A glutamate on a helix was the most distinctive residue of this site: in the starting nanobody, lysines paired with its charge while hydrophobic side chains rested against it. The target was a helix-turn-helix protein from Hyphomicrobiales. All structures and binding outcomes here were computed predictions, never measured in an assay.

Target: MTGRDFSLLAAQIRAARGLLGWSQDYLAKGCKMHRSTLADLEGGKREPHEATLSVLMNELAAAGIQFTETGVQFRKWPPKTYVPSGVKSKK

Starting nanobody: QVQLVESGGGVVQPGRSLRLSCAASGFTIRYFKVGWYRQAPGKQRELVASIFEILGKINYADSVKGRFTISRDNSKNTMYLQMNSLKPEDTAVYYCAKIPVTGGGYSVDYWGQGTQVTVSS

Structure prediction before any mutation:
Amino acid sequence: MTGRDFSLLAAQIRAARGLLGWSQDYLAKGCKMHRSTLADLEGGKREPHEATLSVLMNELAAAGIQFTETGVQFRKWPPKTYVPSGVKSKK
Amino acid sequence: QVQLVESGGGVVQPGRSLRLSCAASGFTIRYFKVGWYRQAPGKQRELVASIFEILGKINYADSVKGRFTISRDNSKNTMYLQMNSLKPEDTAVYYCAKIPVTGGGYSVDYWGQGTQVTVSS
Repeated sequence: MTGRDFSLLAAQIRAARGLLGWSQDYLAKGCKMHRSTLADLEGGKREPHEATLSVLMNELAAAGIQFTETGVQFRKWPPKTYVPSGVKSKK
Repeated sequence: QVQLVESGGGVVQPGRSLRLSCAASGFTIRYFKVGWYRQAPGKQRELVASIFEILGKINYADSVKGRFTISRDNSKNTMYLQMNSLKPEDTAVYYCAKIPVTGGGYSVDYWGQGTQVTVSS
């Protein structure tokens, strides 16, 4: 699709990471992606790859984040403790 | 708590139409890949249609292209499958799903209870 704007999504992802108290490096490790991949996604300048976005959104959802029309919130306070997949496993 | 509730199944004659609905709670459907699967008796569950709205991506199984349309109403957090020109081979239990991701962490496979669609003359 031409002309899609990802700046709101990027801002929501940065805010979600902030709600969780996670560094960019921690979230990237949790999603098993390079930090530069997450940094590009959080910049909102281009369309994220489908697989990258899917993993990221599912990790944030598992951590208790709900995306709203223009923001993010905890689905339930307090959220359950959650350790992202890539942090649990070293491979 | 992710929940998916299907409705709209039934028994119809060939050539008729049905519209399935899937009400989602516990997640916002526009941000995830979601879709419809079906399982005919004795067959494996197969993907029928998917939508990843935030990326503007929609996919259909070849057997339903041109006849089925997936859509959503984000204000109701609800996904739909419009099924036109129904054939006996479309007879199956239809499930809505939050479609799994490779390499994902916590549980990513969520299914509804299913709704029966029977197309018979």

That glutamate was target E50. Numbering is sequential along each chain, with no antibody scheme, and every substitution was in the binder.

## Trial 1: K98R and Y106S

In CDR3, K98 hydrogen-bonded to target N58, while Y106 had no stable contact. The pair was flagged for a predicted affinity loss. R98 only grazed N58, so the bulkier arginine tip probably could not reproduce lysine's bond, although S106 may also have contributed.

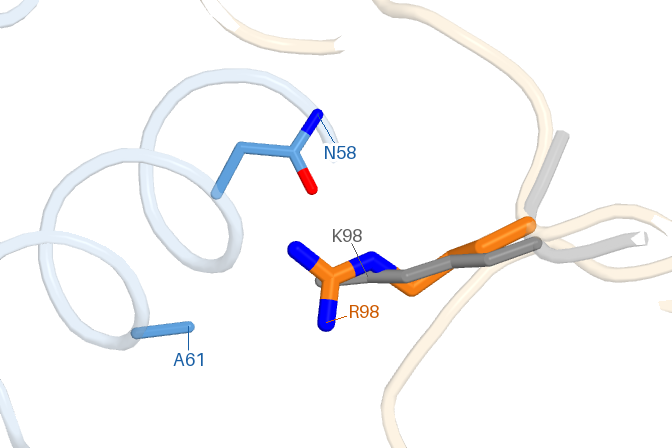
K98R near target N58 and A61, with the old side chain gray, the new one orange and target residues blue. These views use one predicted model apiece and draw its polar contacts as dashes; only those that persist from model to model count as bonds in the text.

## Trial 2: I54V and G56A

In CDR2, I54 lightly touched target R4, F6, L9 and L53, and G56 brushed R4. Taken together, the substitutions appeared binding-neutral in the prediction and were not kept. V54 settled against L9 and A56 still brushed R4, suggesting room for modest changes.

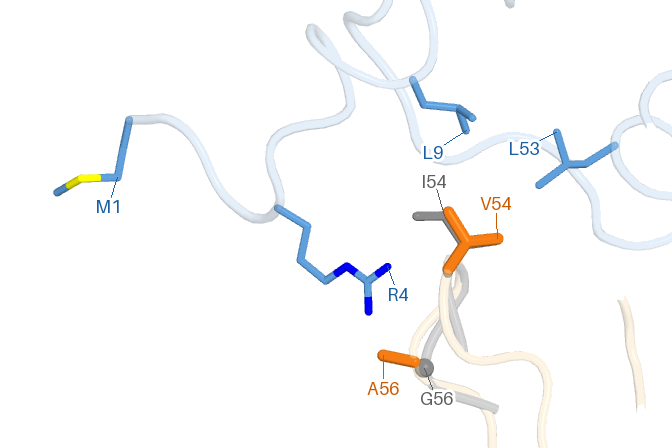
I54V and G56A with target M1, R4, L9 and L53.

## Trial 3: F32L and L55D

F32 in CDR1 lay against target M57, N58 and A61, and L55 in CDR2 against target F6, P48, E50 and L53. Predicted binding afterward was far weaker. No reliable pose emerged, but an aspartate among hydrophobic residues, next to a glutamate, was a plausible cause, as was losing the ring.

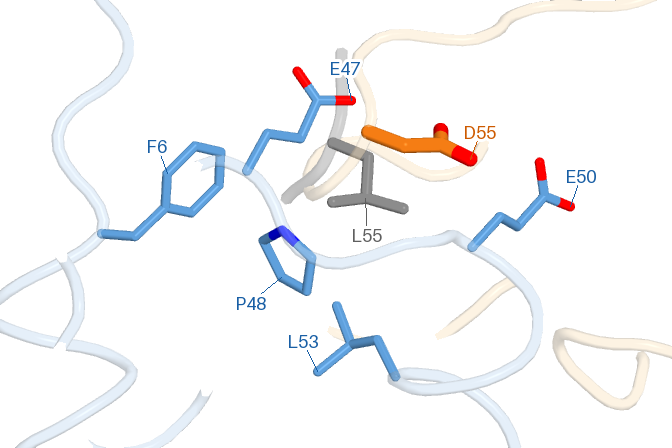
L55D, overlaid on the earlier pose, with target F6, E47, P48, E50 and L53.

## Trial 4: G26A and F52V

G26 in CDR1 skimmed target R75, while F52 in CDR2 covered target E50, L53 and S54. As modelled, the pair appeared to compromise binding. A26 still skimmed R75, but V52 kept only a faint contact with E50. Valine was probably too short to span that helical surface.

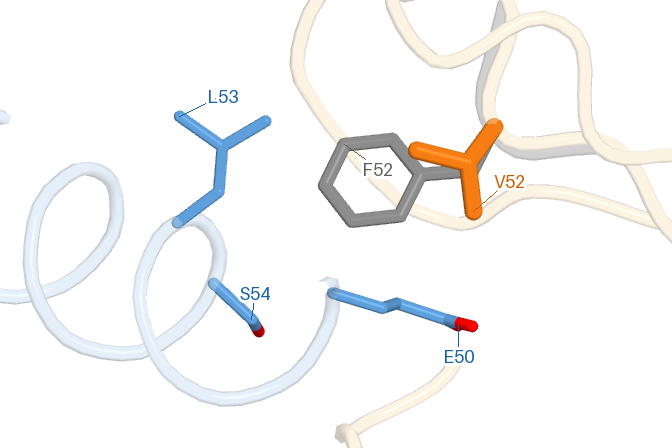
F52V beside target E50, L53 and S54.

## Trial 5: Y31L and K98Y

Y31 in CDR1 nestled against target L9, M57 and F67 and hydrogen-bonded to Q12 and the T68 backbone. Binder K98 bonded to target N58. With these substitutions, predicted binding weakened. L31 retained only F67. Y98 both bonded to and leaned on N58, but binder F32 lost its contact there. Removing the ring and hydroxyl of Y31 likely cost more than Y98 could return.

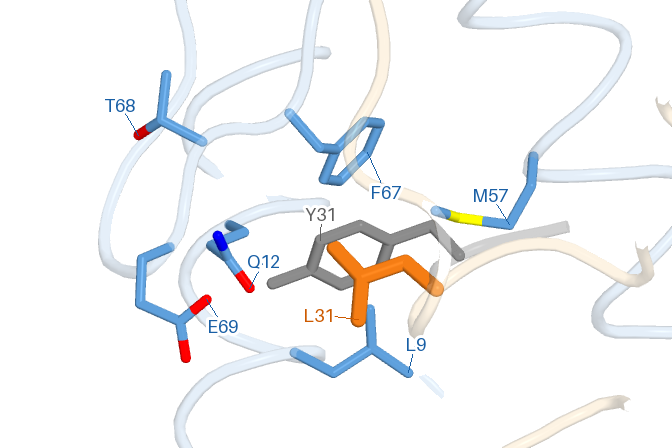
Y31L among target L9, Q12, M57, F67, T68 and E69.

## Trial 6: K33D and I54L

K33 in CDR1 formed a salt bridge with target E50, and I54 sat loosely by the hydrophobic patch around target L9. The set was predicted to fall far short of the running best. The complex could not be modelled confidently. Repulsion between D33 and E50 was a reasonable suspect, though leucine's different branching could also have mattered.

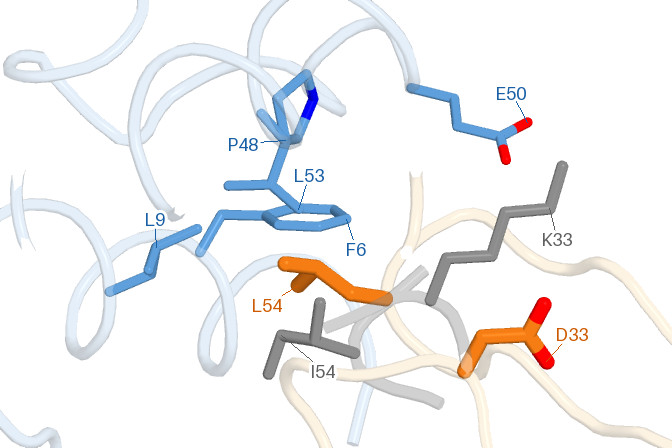
I54L and K33D with target F6, L9, P48, E50 and L53.

## Trial 7: I54W

This trial changed only I54, with its glancing contacts to target R4, F6, L9 and L53. It drew a flag for a large predicted affinity loss. No dependable pose remained, suggesting that those light contacts had not meant enough space for an indole ring.

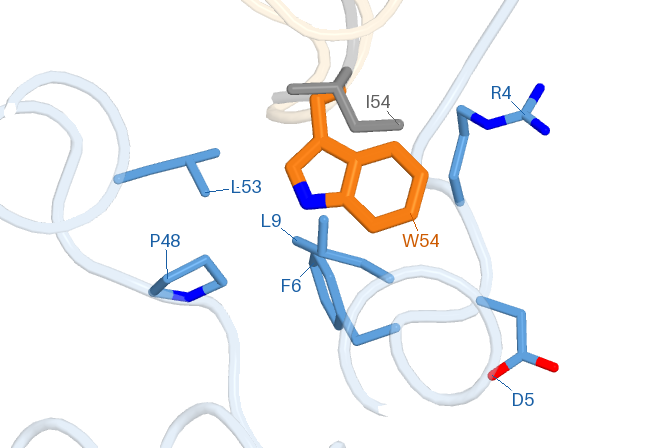
I54W with target R4, D5, F6, L9, P48 and L53.

## Trial 8: F32M and K33E

These CDR1 neighbors supplied the ring on target M57, N58 and A61 and a salt bridge to target E50. As a pair, the substitutions appeared to disfavor predicted binding heavily. The binder's placement became uncertain. An acid facing E50 and a flexible chain replacing a flat ring were both possible reasons.

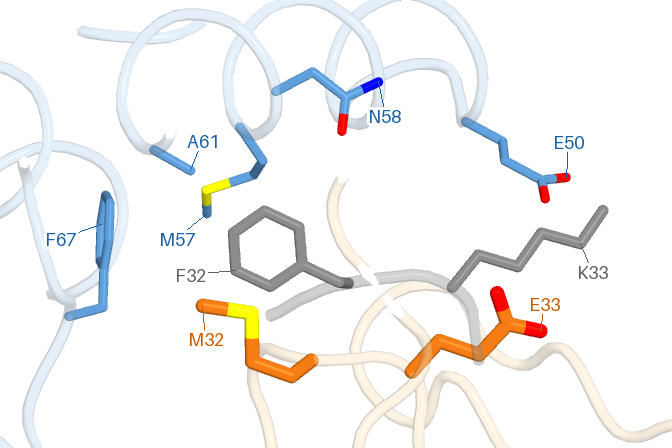
F32M and K33E with target E50, M57, N58, A61 and F67.

## Trial 9: G26Y and I54D

G26 barely reached target R75, and I54 bordered target R4, F6, L9 and L53. Computed binding after the change was much weaker. There were no trustworthy contacts to read. Aspartate may have been costly to shield from water in that mostly nonpolar spot, or tyrosine may have strained the start of CDR1.

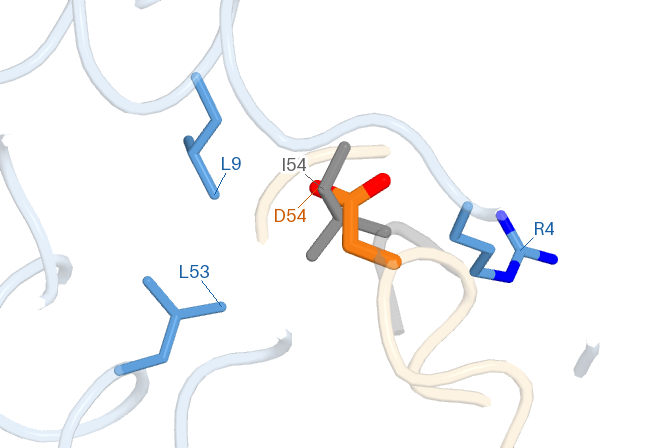
I54D, overlaid on the earlier pose, with target R4, L9 and L53.

## Trial 10: Y31L and Y106F

Y31 combined hydrophobic packing with bonds to target Q12 and T68, while Y106 had no lasting partner. In the prediction, the pair appeared to compromise binding. L31 touched target M57 and F67 but lost L9 and the hydrogen bonds, and F106 stayed unengaged. Together with trial 5, this pointed toward a need for tyrosine at position 31, without isolating it.

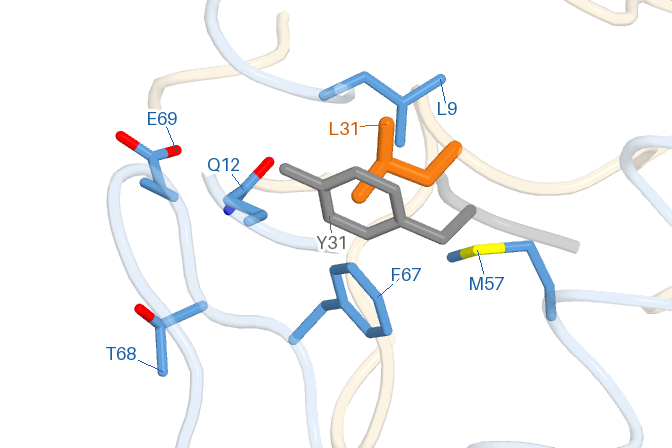
Y31L with target L9, Q12, M57, F67, T68 and E69.

## Trial 11: K33I and S107T

K33 paired with target E50, and S107 in CDR3 had no stable contact. With these substitutions, predicted binding improved, and the variant became the running best. I33 rested against E50, while T107 remained unengaged. The salt bridge was thus dispensable, perhaps because exposed ion pairs compete with water and isoleucine could cover glutamate's carbon stem. An indirect contribution from T107 remained possible.

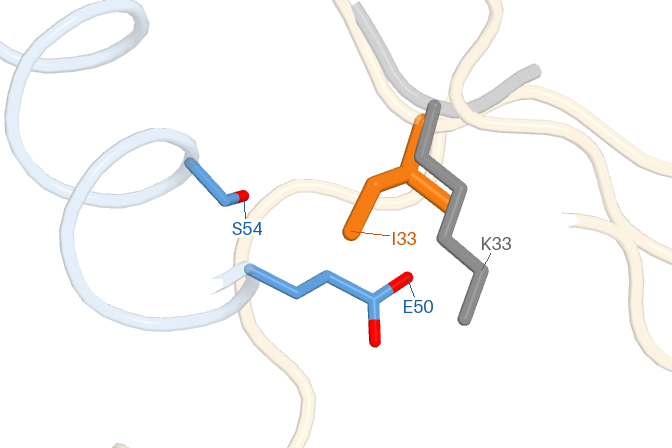
K33I beside target E50 and S54.

## Trial 12: F32Q and V101T

F32 still lay on target M57, N58 and A61, and V101 in CDR3 grazed target S54 and V55. The set was predicted to underperform the running best by a wide margin. It yielded no convincing pose. Both substitutions made nonpolar side chains polar, which probably suited this helix face poorly.

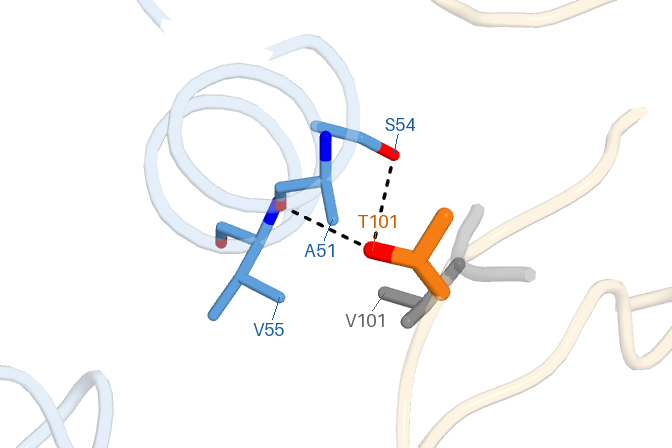
V101T near target A51, S54 and V55.

## Trial 13: G103R

G103 in CDR3 had no persistent target contact. The substitution was flagged for a predicted affinity gain and carried forward. R103 found no steady partner either, so its own contacts did not explain the result. However, binder V101 now pressed against target E50, and binder Y106 hydrogen-bonded to it. Replacing a flexible glycine may have favored a better-fitting loop shape.

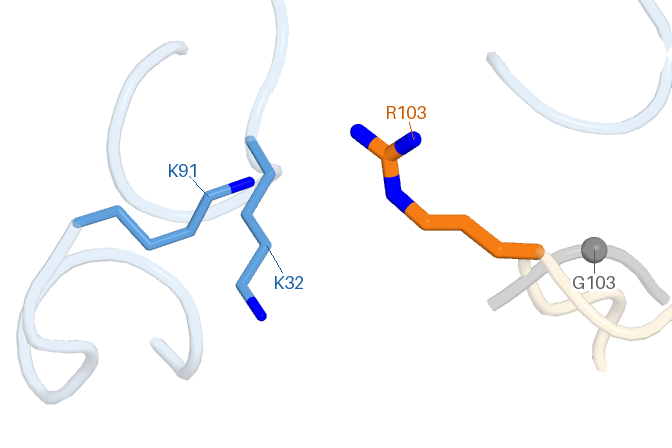
G103R with target K32 and K91.

## Trial 14: T28S and F32W

T28 in CDR1 hydrogen-bonded to target Q66 and the F67 backbone, and binder F32 covered target M57, N58 and A61. Taken together, the substitutions appeared to disfavor modelled binding strongly. The pose was unresolved. Since serine kept a hydroxyl, tryptophan's bulk seemed the likelier problem.

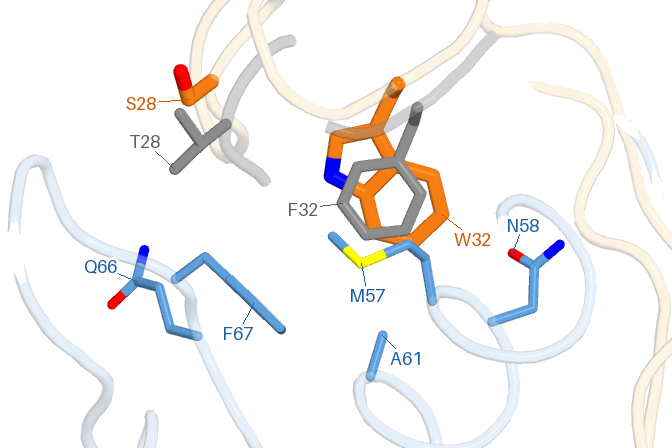
F32W and T28S with target M57, N58, A61, Q66 and F67.

## Trial 15: K98G and D109L

At the base of CDR3, K98 bonded to target N58 and D109 brushed it. Predicted binding afterward was far weaker. Neither replacement held a target contact. Binder V101 also left target E50, and binder K57 lost the salt bridge it had by then formed with target E47. Such distant losses suggested that the loop or the whole binder had shifted.

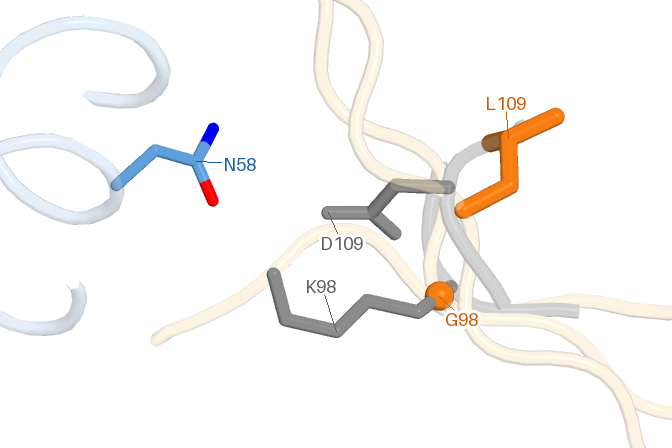
K98G and D109L near target N58.

## Trial 16: I54K and K98L

I54 lay loosely by target R4, F6, L9 and L53, while K98 bonded to target N58. As computed, the pair appeared to compromise binding severely. No credible pose was found. Lysine probably fitted badly between hydrophobic residues and an arginine, and leucine's side chain could not hydrogen-bond to N58.

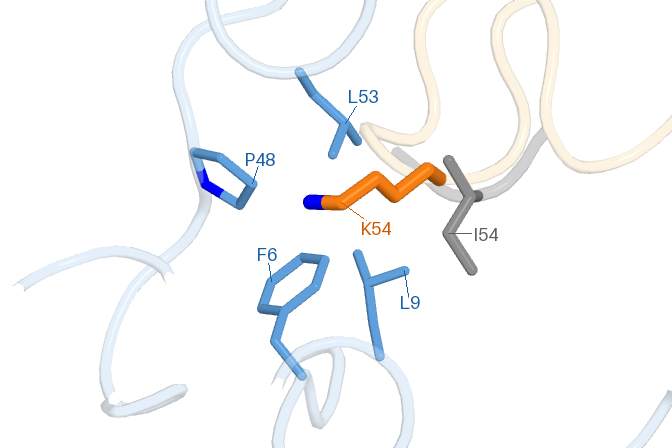
I54K, overlaid on the earlier pose, with target F6, L9, P48 and L53.

## Trial 17: P100V and V101I

In CDR3, P100 skimmed target S54 and N58. V101 sat against target E50, A51 and S54, with its backbone bonded to S54. With these substitutions, predicted binding improved, giving a new running best. V100 made fuller contact with N58, and I101 preserved its predecessor's interactions. Closer packing or release of proline's backbone constraint could have helped, but neither substitution was tested alone.

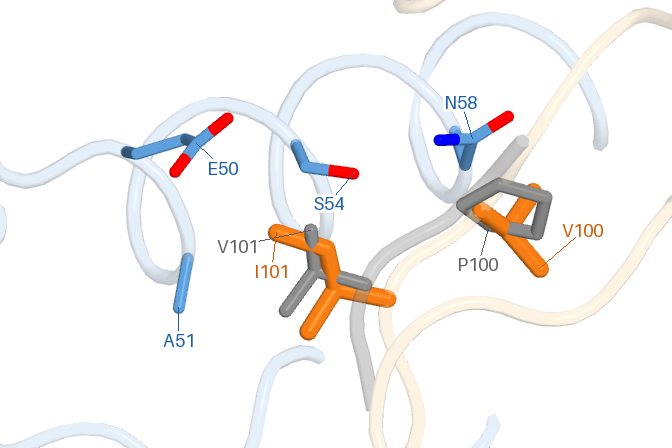
V101I and P100V with target E50, A51, S54 and N58.

## Trial 18: F32Y

The ring of F32 rested on target M57, N58 and A61. The variant roughly matched the running best in predicted binding and was not kept. Y32 touched the same residues, suggesting that the ring did the work and the hydroxyl added little.

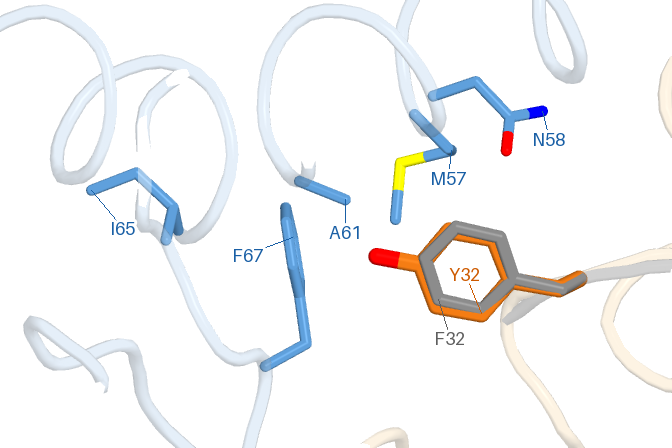
F32Y with target M57, N58, A61, I65 and F67.

## What the predictions favored

The overall best came from trial 17. It carried K33I, P100V, V101I, G103R and S107T, had a confidently modelled interface, and was predicted to bind far better than the start.

Final nanobody: QVQLVESGGGVVQPGRSLRLSCAASGFTIRYFIVGWYRQAPGKQRELVASIFEILGKINYADSVKGRFTISRDNSKNTMYLQMNSLKPEDTAVYYCAKIVITRGGYTVDYWGQGTQVTVSS

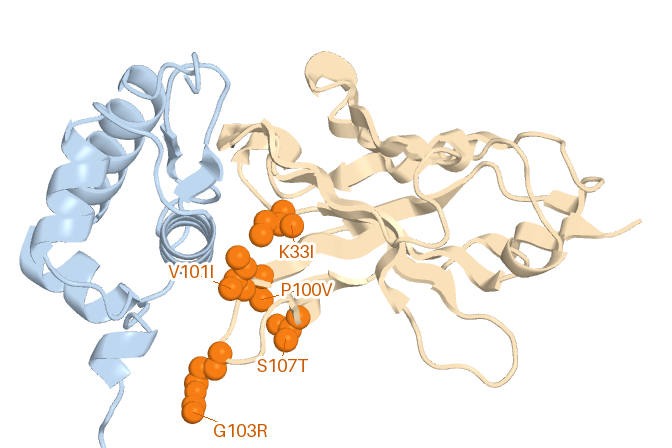
The final complex, with the target pale blue, the binder pale orange and side chains that differ from the start as orange spheres.

In CDR1, the predictions favored T28 bonding to the target F67 backbone, Y31 combining packing with bonds to target Q12 and T68, and phenylalanine or tyrosine at 32 over target M57, N58 and A61. Around target E50, they favored hydrophobic side chains at binder positions 33, 52, 55 and 101, with binder Y106 supplying a hydrogen bond and binder K57 pairing with target E47. In CDR3, they favored K98 and V100 at target N58, and arginine over glycine at 103.

The clearest thing to avoid was tryptophan at binder position 54, where isoleucine or valine fitted. On evidence from paired substitutions only, the predictions also disfavored charge at 54, acids at 33 or 55, loss of the rings at 31, 32 or 52, tryptophan at 32, and replacing K98.